Mutating a minibinder against a Flavobacteriales YceI-like protein

The target is a lipid/polyisoprenoid-binding YceI-like domain-containing protein from Flavobacteriales.

Target sequence: MKSIITIFCICFCLATVNSQERYFTKSGSINFFSKAPLEDITADNNQVLSIIDASNSKMAISILMKSFLFDKALMQEHFNENYVESDKYPKATFKGEILEFNELSENPNEFKVKGILNIHGVAKEITVNATMYKKDDTIFATGNFLINLEDFNIKIPAVVAKNIAKNIKVTFNFKHTPFKK

Starting binder sequence: MKKEEIIEIIKKYIEIFEDILTSGSPEDFLVALLSLDLDIDDPDPEFNKEYDKADDIFVKIYDSNDEKEFKEALKKIIKIFEKLLEELEEEE

The two are predicted to dock like this:
Amino acid sequence: MKSIITIFCICFCLATVNSQERYFTKSGSINFFSKAPLEDITADNNQVLSIIDASNSKMAISILMKSFLFDKALMQEHFNENYVESDKYPKATFKGEILEFNELSENPNEFKVKGILNIHGVAKEITVNATMYKKDDTIFATGNFLINLEDFNIKIPAVVAKNIAKNIKVTFNFKHTPFKK
Amino acid sequence: MKKEEIIEIIKKYIEIFEDILTSGSPEDFLVALLSLDLDIDDPDPEFNKEYDKADDIFVKIYDSNDEKEFKEALKKIIKIFEKLLEELEEEE
Repeated sequence: MKSIITIFCICFCLATVNSQERYFTKSGSINFFSKAPLEDITADNNQVLSIIDASNSKMAISILMKSFLFDKALMQEHFNENYVESDKYPKATFKGEILEFNELSENPNEFKVKGILNIHGVAKEITVNATMYKKDDTIFATGNFLINLEDFNIKIPAVVAKNIAKNIKVTFNFKHTPFKK
Repeated sequence: MKKEEIIEIIKKYIEIFEDILTSGSPEDFLVALLSLDLDIDDPDPEFNKEYDKADDIFVKIYDSNDEKEFKEALKKIIKIFEKLLEELEEEE
């Protein structure tokens, strides 16, 4: 009788230890960069939302296009009004899975993240490398990848196009904390 | 994903949205919307259409400091998912 009660208490404690499943940030960082002959073009967004579900290795990212900041106001206006059309397509999104995801330690490890990137109303499947580690219940994820503007129907006039690379470098840096709700 | 599973997930998130309405923040709601998208596997076009409506409403008030505006937007979004739930249950 005592052994049965002890086993039940142990099982209950183990079940409660596995309760932390989701990690999130509301201040994720994304930079994009385009090398250009006259001036390099870059923008920063520090209001990116990201969720990782550690139980099933899924993740989702939401990027408000109007939160991208440029040094030059005219370039920011063109980005929003003419290129990505942010009034019509206010968000870019990513939904996907971290492939071969396993228990994270403080030692950085590289994972492939595969999913659907939606920009400018166009959905494309992508796979990117992300460096991830976990410290103090925080999941850090960093990496970079290229996107091609033509893949997302983002049209650049020929006179402007000579100043903007078609392949844009995207760099991300996310710090996910436990979601307690 | 089976229709019955989608119905149960939507019911769960309607309760979460109602809880946020009473004591939550715009950020709590945005996280909940993103979580709903994560929980629905391979959604059909009707779910995507209603989700996009909800997201469009939220984006318009995301940077608002007006609590009344936030609560009114969240009530509209809850009705979107209640209507979707009703339609899904009628098809059974």

All structures and outcomes here come from a predictive model and may differ from real binding.

1. Q: Val31, in the binder's second helix, rests against target Phe24 and Phe179. What does Val31→Ile do? A: It is predicted to improve binding. Isoleucine keeps both aromatic partners and also reaches target Lys26, so its extra carbon probably fills space beside this hydrophobic patch. This variant becomes the template, the best design so far, on which the next mutations are made.

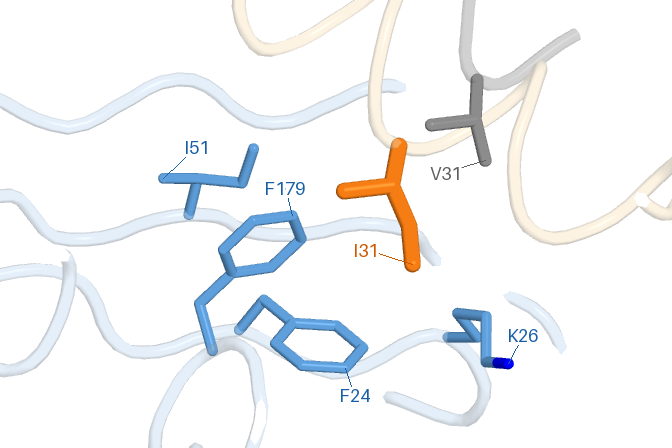
Val31→Ile beside target Phe24, Lys26, Ile51 and Phe179, with the old side chain gray, the new one orange and target residues blue. Only one of the repeated predictions is pictured each time, with dashes for its possible hydrogen bonds; the text counts only contacts that most of the models share.

2. Q: In helix 2, binder Leu34 lies on target Leu49, Ile51, Ala60 and Ser62, while Ser35 grazes target Arg22 and Ile51. Asp19, in helix 1, has no lasting contact. How do Asp19→Val, Leu34→Gln and Ser35→Phe fare? A: Predicted affinity falls, and the template stays. Gln34 hydrogen-bonds to the Ala60 backbone but loses Ser62, and Phe35 settles against Arg22, Ile51 and target Phe179. A polar amide among hydrophobic strand residues may be the cost, though no mutation is tested alone.

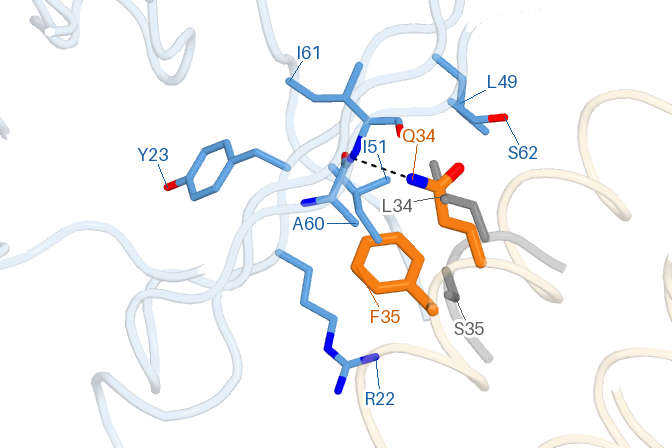
Leu34→Gln and Ser35→Phe near target Arg22, Leu49, Ile51, Ala60 and Ser62.

3. Q: Next to binder Leu34, Leu38 covers target Ile51, Lys58, Met59 and Ala60. Binder Asp55, in helix 3, pairs with target Lys91, and the binder's loop residue Tyr62 touches target Leu64. What follows from Leu34→Val, Leu38→Gln, Asp55→Asn and Tyr62→Phe? A: The calculation strongly disfavors them, and they are dropped. The binder can no longer be placed reliably, so its new contacts are unknown. Shrinking one leucine, making another polar and removing a charge could each contribute.

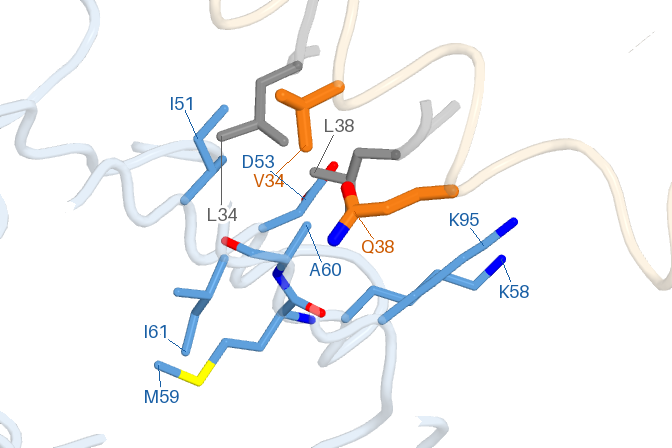
Leu34→Val and Leu38→Gln with target Ile51, Lys58, Met59 and Ala60.

4. Q: Binder Ser35 only brushes target Arg22 and Ile51. What is the effect of Ser35→Asp? A: Predicted affinity hardly moves, and serine stays. Aspartate forms a salt bridge and a backbone hydrogen bond with Arg22 and touches Ile51 and target Phe179. The price of stripping water from a carboxylate may cancel these gains.

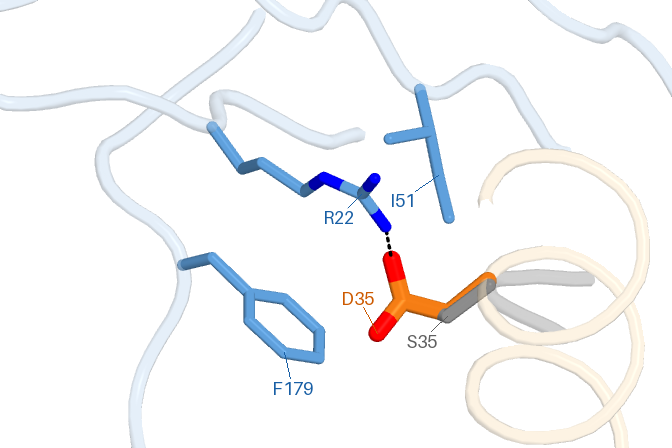
Ser35→Asp beside target Arg22, Ile51 and Phe179.

5. Q: Binder Pro26, early in helix 2, makes no persistent target contact. Does Pro26→Leu matter? A: It is predicted to be harmless but no help, and is not kept. Leucine also stays clear of the target, which probably explains the indifference.

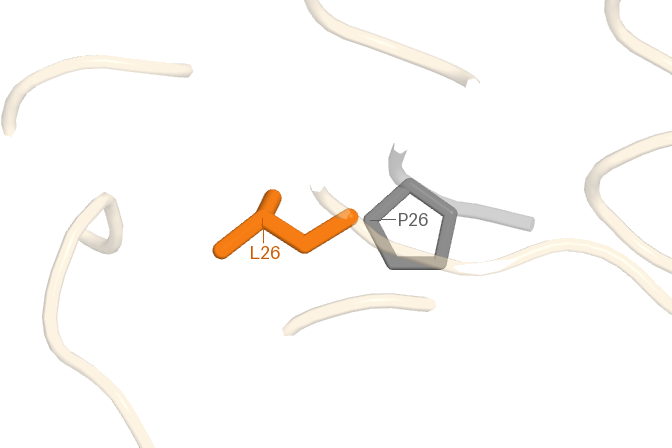
Pro26→Leu, with no target residue near enough to draw.

6. Q: Binder Asp37, in helix 2, holds target Lys95 through a salt bridge and a backbone hydrogen bond. What about Asp37→Glu? A: The variant is about level by the score, so the template stands. Glutamate keeps the backbone bond but lies against Lys95 without the salt bridge, suggesting that this charge pair is replaceable.

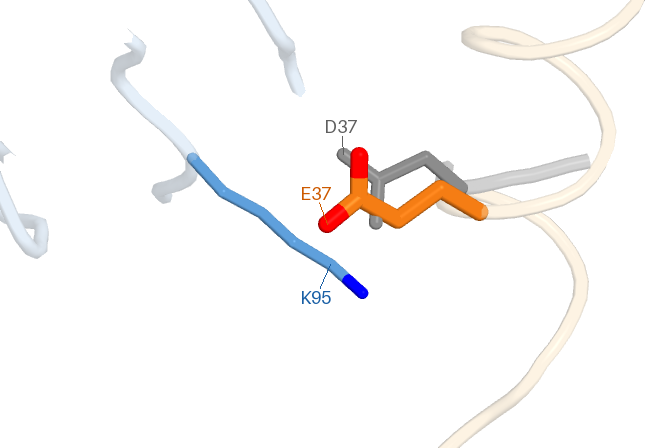
Asp37→Glu next to target Lys95.

7. Q: Besides Asp37 at target Lys95, the binder has Asp41, in a loop, paired with target Lys58. Its Ser25, in another loop, has no regular partner. How do Ser25→Arg, Asp37→Phe and Asp41→Trp perform? A: Predicted affinity rises, and this becomes the template. Phe37 keeps the backbone bond and lies on target Ala60, Thr93 and Lys95, while Trp41 spreads over target Lys58, Lys95 and Gly96. Arg25 finds no partner, and binder Ile31 loses target Lys26. Aromatic rings covering the lysines' hydrocarbon stems plausibly outweigh the lost salt bridges, although the credit cannot be divided.

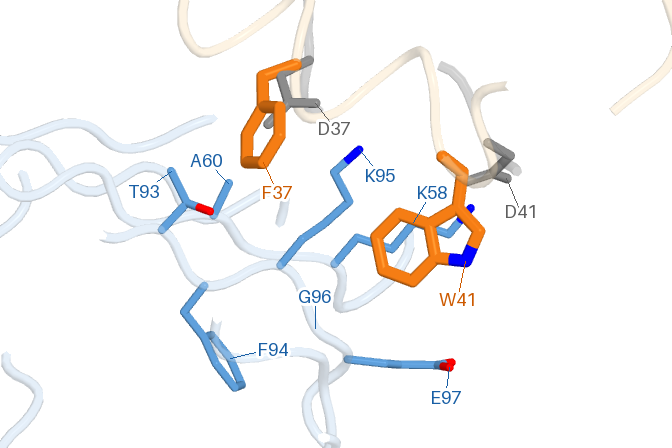
Asp37→Phe and Asp41→Trp against target Lys58, Ala60, Thr93, Lys95 and Gly96.

8. Q: Binder Leu30, in helix 2, touches target Leu49, and the loop residue Ile40 makes a backbone hydrogen bond with target Lys95. Binder Ala32 (helix 2) and Ile57 (helix 3) lack stable contacts. What comes of Leu30→Ser, Ala32→His, Ile40→Val and Ile57→Leu? A: The set is favored by the calculation and forms the new template. His32 meets target Phe179, Ser30 only skims target Lys26 and Leu49, Val40 keeps the backbone bond, and Leu57 stays off the target. Binder Ile31 now touches target Lys26 and Ile51, and binder Glu27 trades its salt bridge with Lys26 for a backbone hydrogen bond. The added ring contact and a slight reseating of the helix may both help.

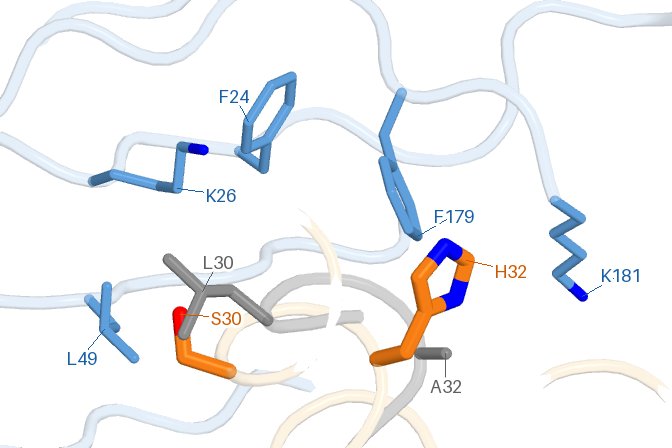
Leu30→Ser and Ala32→His near target Phe24, Lys26, Leu49 and Phe179.

9. Q: Binder Leu38 now touches target Arg22, Ile51, Lys58, Met59 and Ala60. Binder Val40 bonds through its backbone to target Lys95, and Trp41 spans target Lys58, Lys95, Gly96 and Glu97. What do Leu38→His, Val40→Ile and Trp41→Asp do? A: They are predicted to impair binding severely and are discarded. His38 exchanges Arg22 for target Asp53, Ile40 keeps the backbone bond, and Asp41 has only a salt bridge with Lys58. Losing the broad indole surface and putting a polar ring over Ile51 are both plausible causes.

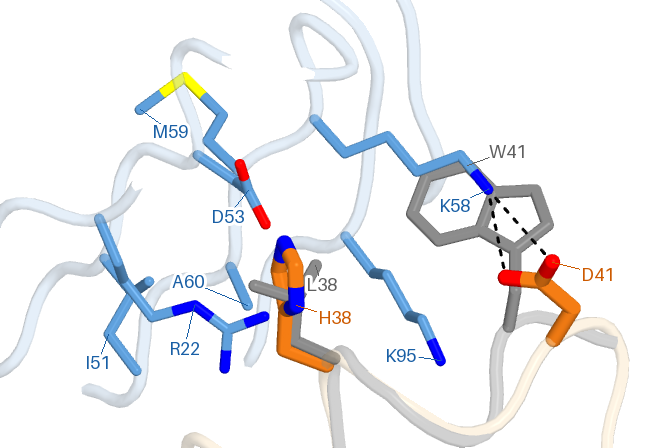
Leu38→His and Trp41→Asp with target Arg22, Ile51, Asp53, Lys58, Ala60 and Lys95.

10. Q: In the current template, binder Ser35 hydrogen-bonds to target Arg22. How does Ser35→Asp fare here? A: Predicted affinity falls sharply, so serine remains. Aspartate forms salt bridges with target Arg22 and Lys181 and touches Ile51 and Phe179, while binder Asp28 pairs with target Lys26. These contacts do not explain the loss. The same mutation was neutral in variant 4, so its effect appears to depend on the surrounding binder residues.

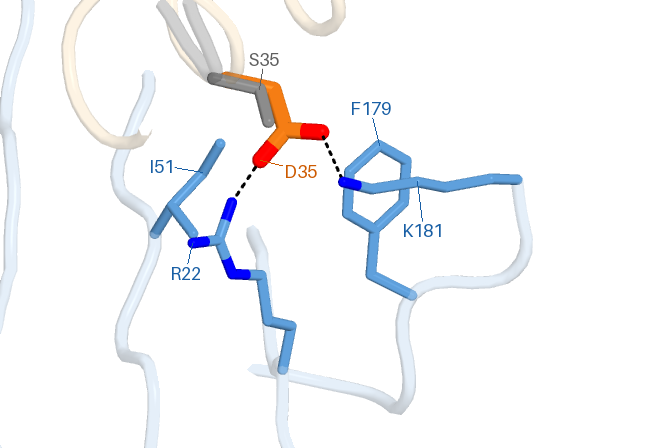
Ser35→Asp among target Arg22, Ile51, Phe179 and Lys181.

11. Q: Binder Ile31 contacts target Phe24, Lys26, Ile51 and Phe179. Binder Phe37 and Leu38 cover the strands around target Ala60, and Lys12, in helix 1, has no steady partner. What happens with Lys12→Ile, Ile31→Ala, Phe37→Gly and Leu38→Gly? A: The variant is far inferior by the score and is set aside. Ala31 retains only Phe24 and Phe179, Gly37 only its backbone bond with target Lys95, and Gly38 scarcely reaches the surface. Binder Leu34 loses target Ile61 and Ser62, and binder Asp39 comes close to the like-charged target Asp53. The interface is probably hollowed out, and the glycines may also loosen the helix.

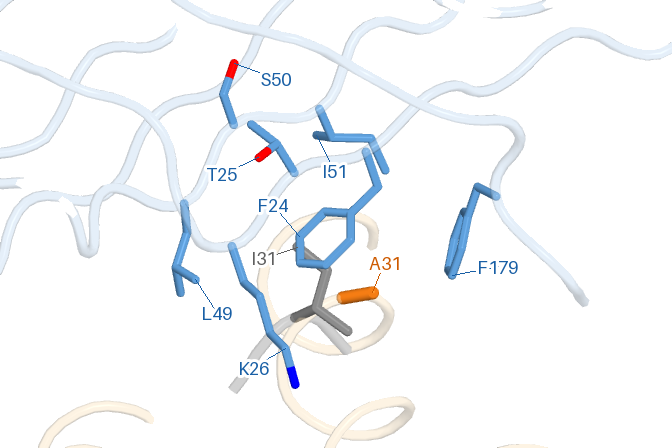
Ile31→Ala facing target Phe24, Lys26, Ile51 and Phe179.

12. Q: Binder Thr22, in helix 1, does not consistently touch the target. What does Thr22→Lys change? A: The calculation shows no real preference, and threonine is retained. The lysine finds no partner either, so its charge probably has little bearing on the interface.

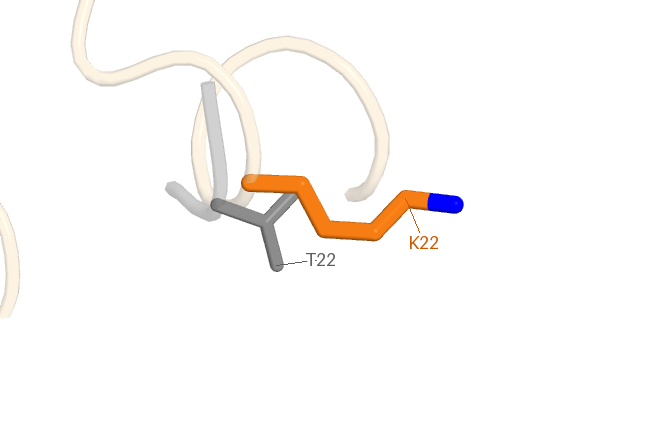
Thr22→Lys, with no target residue within drawing range.

13. Q: Binder Ile6, also in helix 1, makes no lasting target contact. What is the result of Ile6→Lys? A: It is predicted to be harmful and is not adopted. Lysine also stays away from the target, so interface contacts offer no explanation. Replacing a hydrophobic side chain with a charged one might disturb the binder's own helix packing.

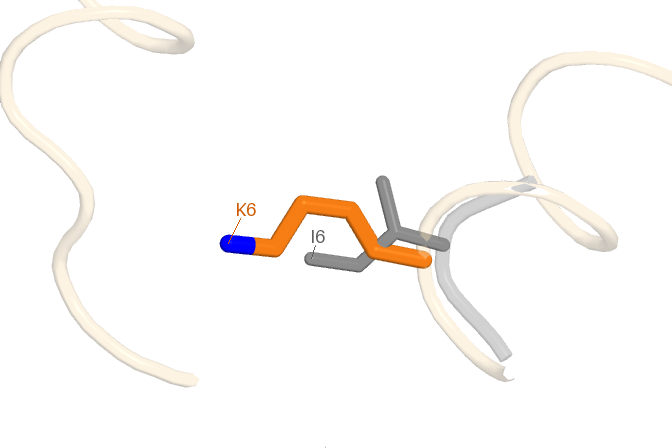
Ile6→Lys, with no target residue close enough to show.

14. Q: Binder Phe37 rests on target Ala60, Thr93 and Lys95. Binder Asp39, in helix 2, pairs with target Arg22, and Tyr62 touches target Leu64. How do Phe37→Glu, Asp39→Asn and Tyr62→Phe do? A: They are predicted to impair binding greatly, and the template is unchanged. No trustworthy arrangement of the complex emerges. Glu37 was tolerated in variant 6, but there it replaced aspartate, whereas here it removes a ring. That loss, the neutralized Asp39 or the missing tyrosine hydroxyl could be responsible.

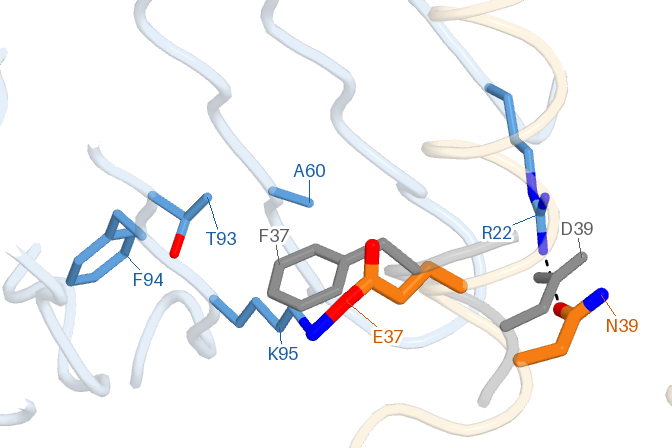
Phe37→Glu and Asp39→Asn near target Arg22, Ala60, Thr93 and Lys95.

15. Q: Binder Ser30 lightly touches target Lys26 and Leu49. What does Ser30→Ala bring? A: Predicted affinity is essentially unchanged, and serine stays. Alanine just grazes Leu49, and binder Asp28 gains a salt bridge with Lys26. The serine hydroxyl seems to contribute little.

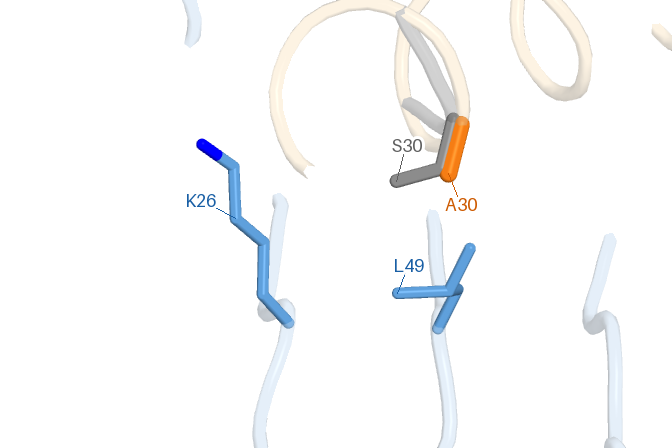
Ser30→Ala beside target Lys26 and Leu49.

The best design overall is variant 8, which carries Ser25→Arg, Leu30→Ser, Val31→Ile, Ala32→His, Asp37→Phe, Ile40→Val, Asp41→Trp and Ile57→Leu. It is far superior to the starting binder by the score, and its interface is predicted with confidence.

Final binder sequence: MKKEEIIEIIKKYIEIFEDILTSGRPEDFSIHLLSLFLDVWDPDPEFNKEYDKADDLFVKIYDSNDEKEFKEALKKIIKIFEKLLEELEEEE

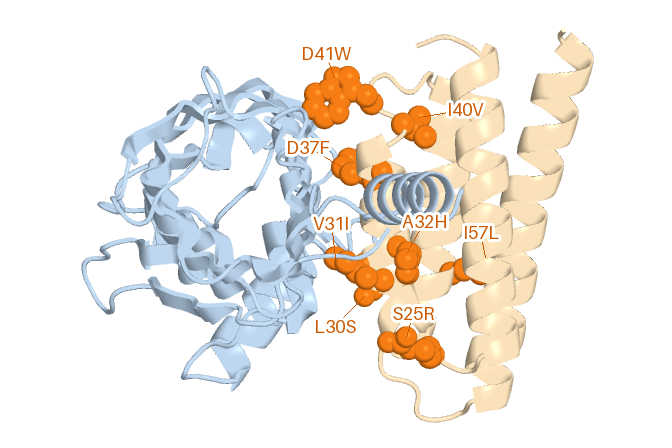
The final complex, with the target pale blue, the binder pale orange and side chains that differ from the start as orange spheres.

The predictions favor a binder that lays hydrophobic side chains from helix 2 and the following loop across the target's strands. Binder position 31 suits isoleucine, against target Phe24 and Phe179, and this is the only gain traced to a single mutation. Leucines at 34 and 38 cover target Ile51 and Ala60. Aromatic rings at 37 and 41 lie along target Lys95 and Lys58, and His32 adds contact with Phe179. Support for these positions comes from combined mutations.

Around this core, the favored design keeps binder Ser35 and Asp39 at target Arg22, backbone hydrogen bonds from positions 37 and 40 to target Lys95, Asp55 at target Lys91, and Val59 and Tyr62 on target Leu64. Serine or alanine serves at binder position 30.

The predictions argue against smaller or polar replacements at binder positions 34 and 38, giving up the rings at 37 and 41, and lysine in place of Ile6. They also warn against adding an acid just because a target base is near: Asp35 forms salt bridges yet is neutral at best.